# Side-chain choices in a minibinder for an ArsR family regulator

The target is an ArsR family transcriptional regulator from Betaproteobacteria.

Target sequence: MQELEPVFDKVARYFALLSDASRLKVIHAICNTERSVNDVVTETGLSQSTVSRHLSALHLAGVATRHKAGTQARYLISDRTLTDICRTACVSLVAREEEHASQVPPMKKQASRFMPDAANDVSMGRSAPVTAKTRK

Starting binder sequence: SNSLSREERVEIFRTLQLLMARLIARAMKEIGVKAVEQLVEFLEGLAREQAEELGGITEEEIREVVERQRRIVEAAQ

Here is the predicted structure of the unmutated complex.
């Protein structure tokens, strides 16, 4: 029992990466595109200090790579488990909202576009290939 | 589609539960914990709770996922 607590703490800390809306915006900005701090600021509308803190936290947690390119560090998500969890949770949450309120088909579309997946990506005209088979 | 089909619920169930097992296995390996049975029991509890929440997940599907979770956790020893 006591020996399992470090495992649970580590898993909880991993999920904490996903429990902040600002950090989710940062994750989304770098999930498929390597970006500098300034690029993420532009994409998210967050302050530079907030973006820098989130990028550092993601890199320290081992879920984003950091590469120096010229004068600026550039970040890219490197952990597909993280993005798969986010995408799957978003789909599940949209479905529950629809059961409760019979709302908004666009939310389901938005959920499937959040963190374009490694397993099922249907974006056309982006870097991901178009597949004839979509699971959504 | 505005609501999830049973097939989509099963896919979500499998995906999240196996990802949870991979996270636990990764943490277990990094820390050096060797409590496979306890961790599988914990994972099964979570799986059964999520299956109830999603609805339409069969006992066979739950057992299949738990067996795969066990293999993931055992491989991390």
């Amino acid at each position: 029992m006591q020996e399992l607590e470090p495992v649970f703490d580590k898993v909880a800390r991993y999920f904490a990466l996903l429990s902040d809306a600002s950090r989710l915006k940062v994750i989304h900005a770098i999930c498929n595109t390597e970006r500098s701090v300034n690029d993420v600021v532009t994409e998210t509308g967050l302050s530079q200090s907030t973006v820098s803190r989130h990028l550092s936290a993601l890199h320290l947690a081992g879920v984003a790579t950091r590469h120096k390119a010229g004068t600026q560090a550039r970040y890219l998500i490197s952990d597909r488990t993280l993005t798969d969890i986010c995408r799957t949770a978003c789909v599940s949450l949209v479905a529950r909202e629809e059961e409760h309120a019979s709302q908004v088909p666009p939310m389901k579309k938005q959920a499937s576009r959040f963190m374009p997946d490694a397993a099922n990506d249907v974006s056309m005209g982006r870097s991901a290939p178009v597949t004839a088979k979509t699971r959504k | 589609s505005n609501s999830l089909s049973r097939e989509e619920r099963v896919e979500i169930f499998r995906t999240l539960q196996l990802l949870m097992a991979r996270l636990i296995a990764r943490a277990m390996k990094e820390i050096g914990v060797k409590a496979v049975e306890q961790l599988v029991e914990f994972l099964e509890g979570l799986a059964r709770e999520q299956a109830e929440e999603l609805g339409g997940i069969t006992e066979e599907e739950i057992r299949e996922v738990v067996e795969r979770q066990r293999r993931i956790v055992e491989a991390a020893q």

Every structure and binding outcome here is a computer prediction, not a measurement.

## 1. F42V

Binder F42, in helix 2, rests against target F8. Does F42V bring about stronger binding than that of the parent sequence, the best design so far?

Prediction: No, modelled binding weakens. The variant has no reliable bound pose; valine may be too short to replace the contact between aromatic rings.

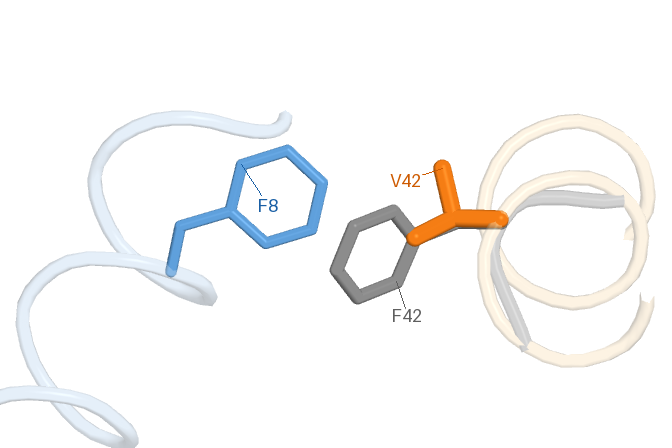
F42V overlaid on the parent pose near target F8, with the old side chain gray, the new one orange and the target blue. Each close-up shows one of several predicted models, with close polar atoms joined by dashes; a bond that most other predictions lack is treated as absent in the text.

## 2. L39Y

Also in helix 2, binder L39 touches target L4. Can L39Y be regarded as beneficial for engaging the target?

Prediction: No, it is expected to be detrimental. The binder cannot be placed with confidence, perhaps because tyrosine is too bulky or polar here.

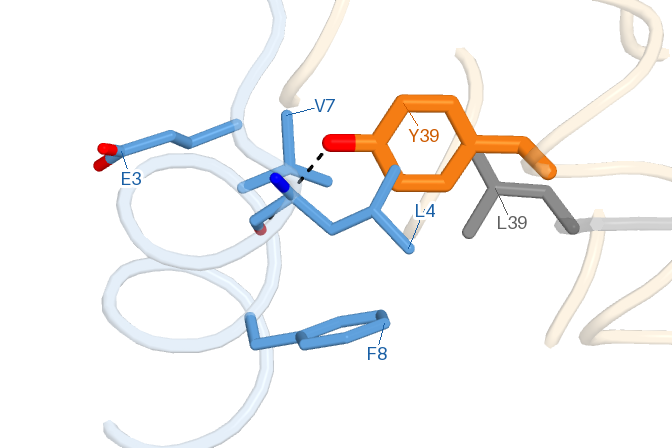
L39Y beside target E3, L4, V7 and F8.

## 3. Q50I

Binder Q50, further along helix 2, makes no consistent contact with the target. What is the binding outcome of Q50I?

Prediction: A reduction in computed binding. The pose becomes uncertain, and the contacts do not explain why.

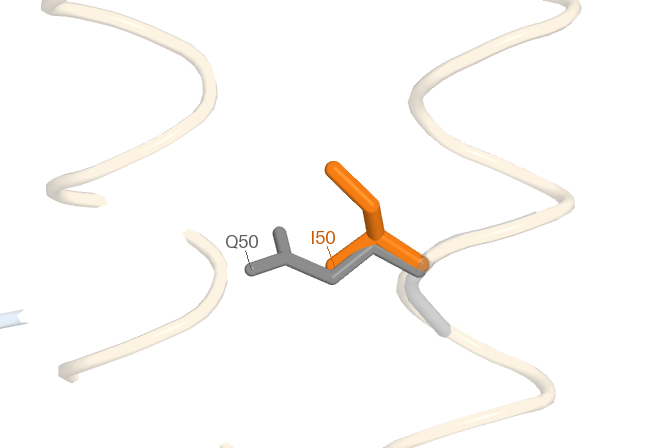
Q50I overlaid on the parent pose, with no target residue near enough to draw.

## 4. T15V

In helix 1, binder T15 lies against target T88. Would the T15V variant outcompete the parent sequence for the target?

Prediction: No, it would be expected to lose. No dependable complex emerges. Valine keeps threonine's shape but trades a hydroxyl for a methyl, which suggests that polarity matters here.

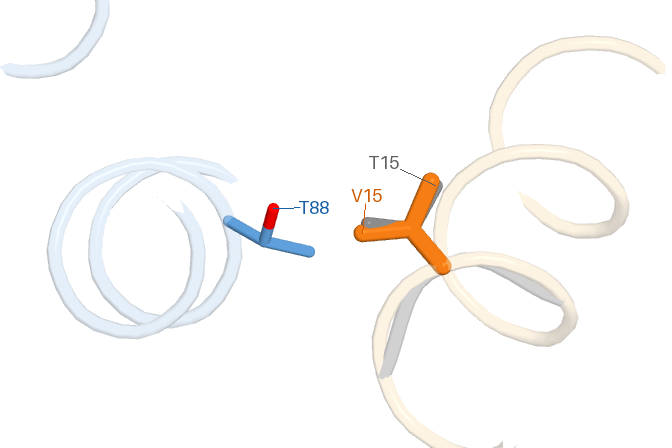
T15V overlaid on the parent pose beside target T88.

## 5. A27L

Binder A27, in helix 1, sits against target V7 and K10. Does A27L give stronger binding than the parent sequence has?

Prediction: No, predicted binding weakens. The binding arrangement is unresolved. Leucine probably crowds a spot where alanine lets the helices approach closely.

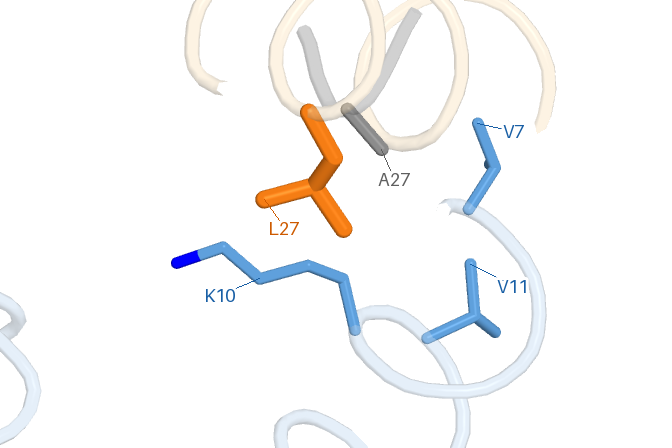
A27L among target V7, K10 and V11.

## 6. L23H

Binder L23, in helix 1, nestles against target Y14, F15 and T81. Can L23H be considered beneficial for binding?

Prediction: No, its computed effect is detrimental. No trustworthy pose is found; polar histidine is likely a poor partner for this largely aromatic patch.

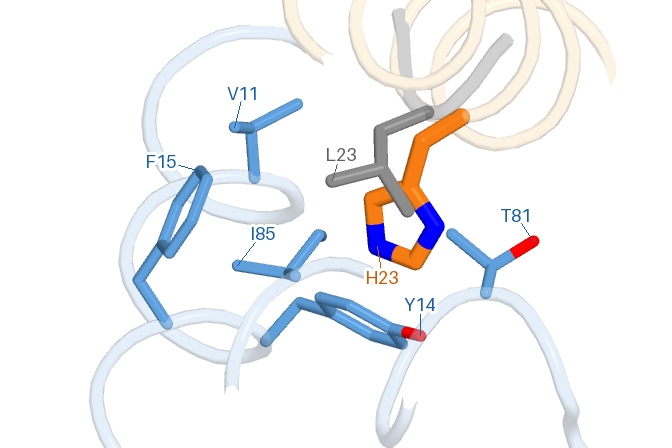
L23H overlaid on the parent pose, with target V11, Y14, F15, T81 and I85.

## 7. E30Q

Late in helix 1, binder E30 leans on target K10 and forms a salt bridge with it. What does E30Q do to binding?

Prediction: No meaningful shift is expected. Glutamine keeps the packing but loses the salt bridge, so the charge appears dispensable. The starting design remains the parent sequence.

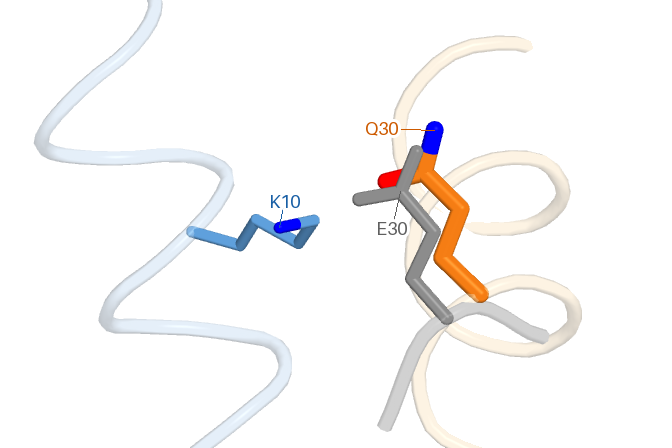
E30Q next to target K10.

## 8. I24F

Binder I24, in helix 1, contacts target V7. Would the I24F variant outcompete the parent sequence?

Prediction: Yes, plausibly it would, and by a wide predicted margin. Binder F24 meets target F8 and V11, and its larger ring probably fills this hydrophobic surface better.

Nearby contacts rearrange: binder M20 gains target I85, binder M28 gains target V7, and binder L23 exchanges target T81 for V11. Binder A27 and L39 part from target V7 and L4, respectively. I24F is carried forward into the parent sequence.

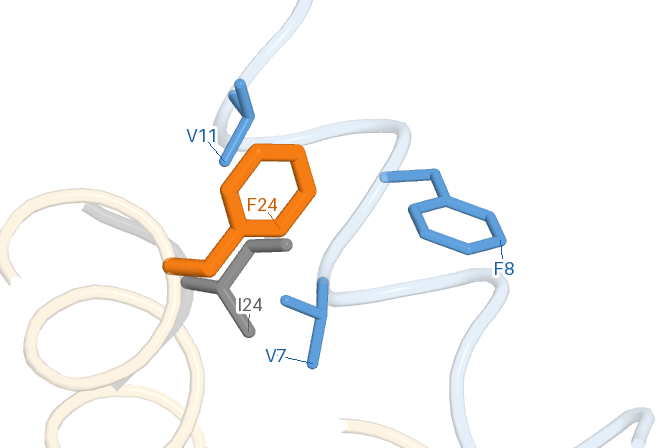
I24F with target V7, F8 and V11.

## 9. F42M

Binder F42 still meets target F8. Does F42M bring about stronger binding than that of the new parent sequence?

Prediction: No, modelled binding weakens. Methionine touches target M1 and F8, while binder S3 loses a hydrogen bond to the backbone of target A95. Since valine also fared worse, this position seems to prefer an aromatic ring.

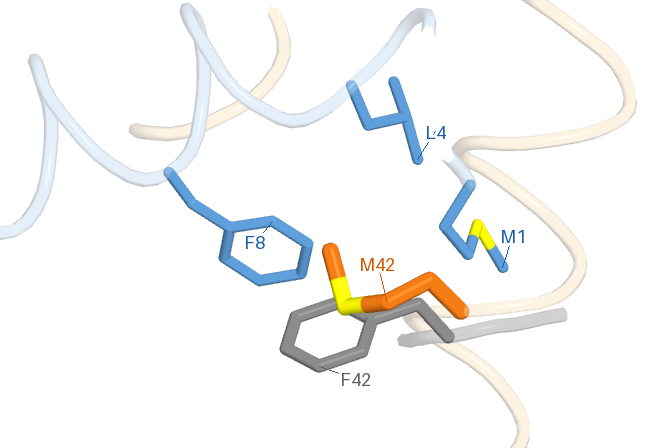
F42M near target M1, L4 and F8.

## 10. L19A

Binder L19, midway along helix 1, presses against target T81, D84 and I85. Can L19A be regarded as beneficial for engaging the target?

Prediction: Yes, it is predicted to be beneficial. Alanine only grazes those residues, and binder M20 loses target I85. However, binder I12 now reaches target V91, binder T15 meets target D84, and binder S3 hydrogen-bonds to target E98.

Removing bulk beside a partly polar patch may let the helix settle more favorably. L19A joins I24F in the parent sequence.

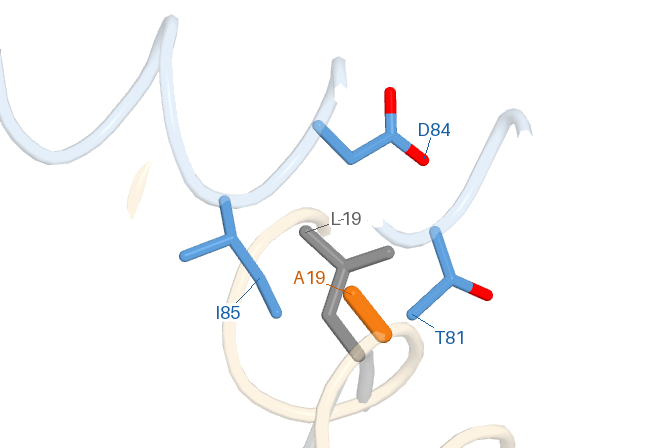
L19A facing target T81, D84 and I85.

## 11. Q38E

Binder Q38, in helix 2, hydrogen-bonds to target E3 and touches target L4. What is the binding outcome of Q38E?

Prediction: No meaningful shift in computed binding, so the substitution is not kept. Glutamate retains target L4 but loses the hydrogen bond, which apparently contributes little.

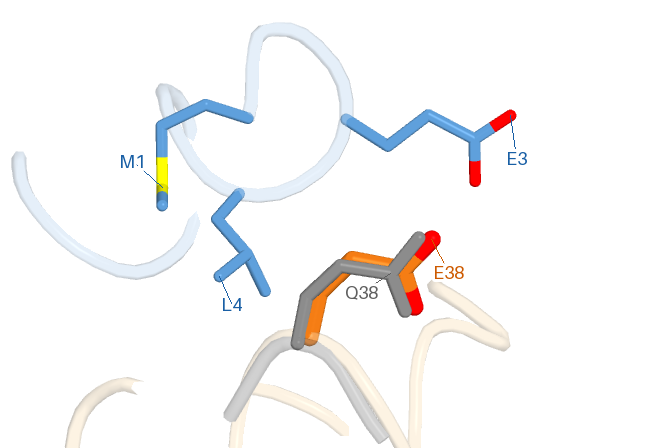
Q38E near target M1, E3 and L4.

## 12. L4F

The binder's own L4, in its opening loop, lies on target V91 and A95. Would the L4F variant outcompete the parent sequence?

Prediction: No, it would be expected to lose. Phenylalanine touches the same residues, so the contacts alone offer no explanation; leucine's shape may simply fit better.

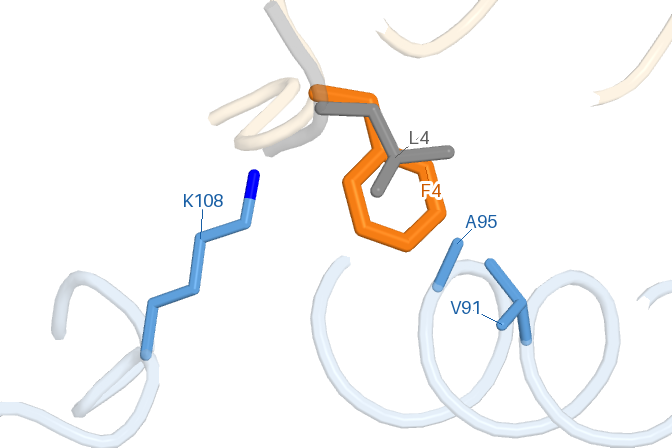
Binder substitution L4F with target V91, A95 and K108.

## 13. S3A

In the same loop, binder S3 hydrogen-bonds to target E98. Does S3A strengthen binding?

Prediction: No; predicted binding about matches that of the parent sequence, which stays unchanged. Alanine makes no lasting target contact, suggesting that this hydrogen bond is expendable.

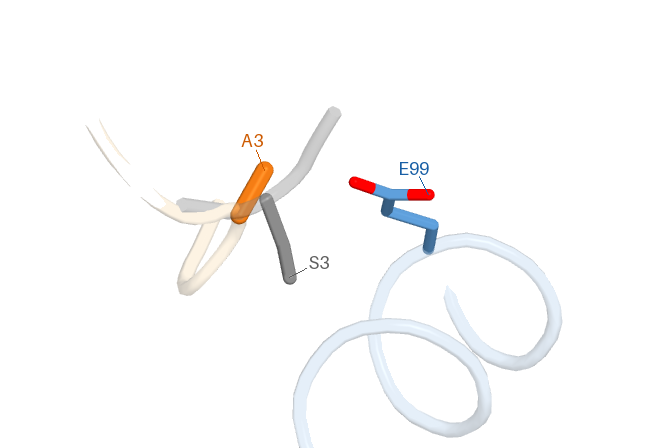
S3A near target E99, with the parent binder overlaid on the new pose.

## 14. L16V

Binder L16, in helix 1, contacts target I85 and T88. Can L16V be counted as beneficial?

Prediction: No, its modelled effect is detrimental. Valine keeps only target T88, and binder I12 loses its contact with that residue. Leucine's longer reach probably supports the packing along this stretch.

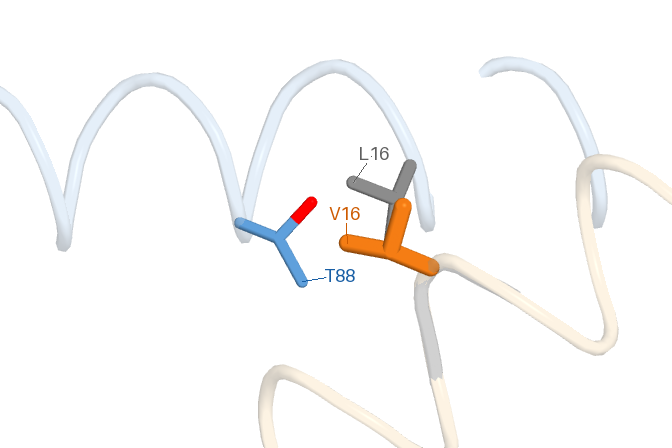
L16V beside target T88, with the parent binder overlaid on the new pose.

## 15. S3F

Return to binder S3, the loop residue hydrogen-bonded to target E98. What is the binding outcome of S3F?

Prediction: No meaningful shift is computed, and serine stays. The ring lies across target V94, A95 and E98 without the hydrogen bond. Extra packing from a presumably mobile chain end may be worth little.

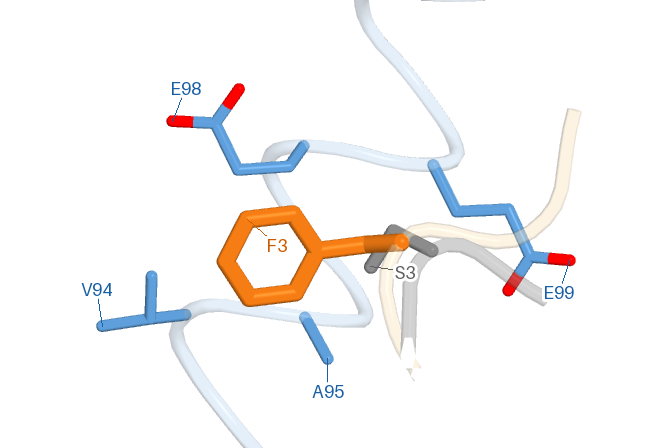
S3F with target V94, A95, E98 and E99.

## 16. Q38M

Consider binder Q38 again, hydrogen-bonded to target E3 and touching target L4. Would the Q38M variant outcompete the parent sequence?

Prediction: Plausibly not; they look evenly matched in the modelling, and glutamine stays. Methionine rests against both target residues without a hydrogen bond, again suggesting a tolerant position.

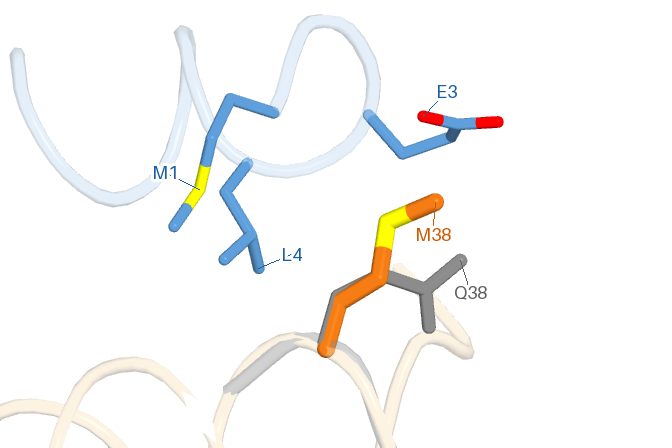
Q38M near target M1, E3 and L4, with the parent binder overlaid on the new pose.

## 17. N2H

Binder N2, in the opening loop, only brushes target A95 and E99. Does N2H bring about stronger binding?

Prediction: No; expected binding roughly matches that of the parent sequence, which is retained. Histidine finds no stable partner, and binder S3 loses its hydrogen bond to target E98. The tip of the chain seems to matter little.

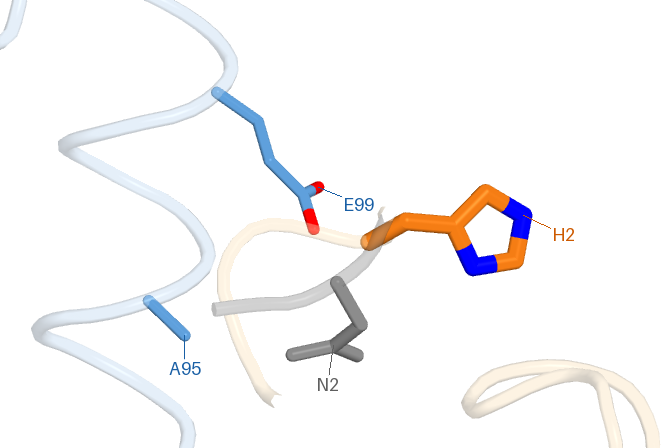
N2H near target A95 and E99.

## What the target wants from a binder

The best design overall is L19A/I24F, predicted to bind far better than the start.

Final sequence: SNSLSREERVEIFRTLQLAMARLFARAMKEIGVKAVEQLVEFLEGLAREQAEELGGITEEEIREVVERQRRIVEAAQ

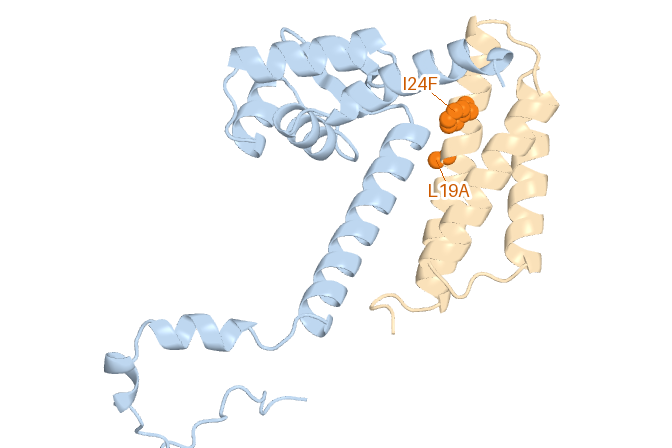
The final complex, with the target pale blue, the binder pale orange and the L19A/I24F side chains as orange spheres.

The predictions favor a hydrophobic core in which binder M20, L23, F24 and F42 cover target F8, V11, Y14 and F15. They prefer phenylalanine at binder positions 24 and 42, and leucine over histidine at 23. Binder L4, I12, T15 and L16 extend the interface along the target helix from D84 to A95, with leucine favored at 4 and 16 and threonine at 15. At binder positions 19 and 27, small alanine is preferred to leucine.

Polar contacts border this core. In the final model, binder R22 and R26 form salt bridges with target D84 and D79, respectively, though no trial tests them. The salt bridge of binder E30 and the hydrogen bonds of binder S3 and Q38 each appear dispensable.

The predictions argue against shortening binder L16, replacing the ring of F42, or adding bulk at binder positions 4, 27 and 39. They also disfavor Q50I, a reminder that a residue with no regular target contact is not necessarily free to change.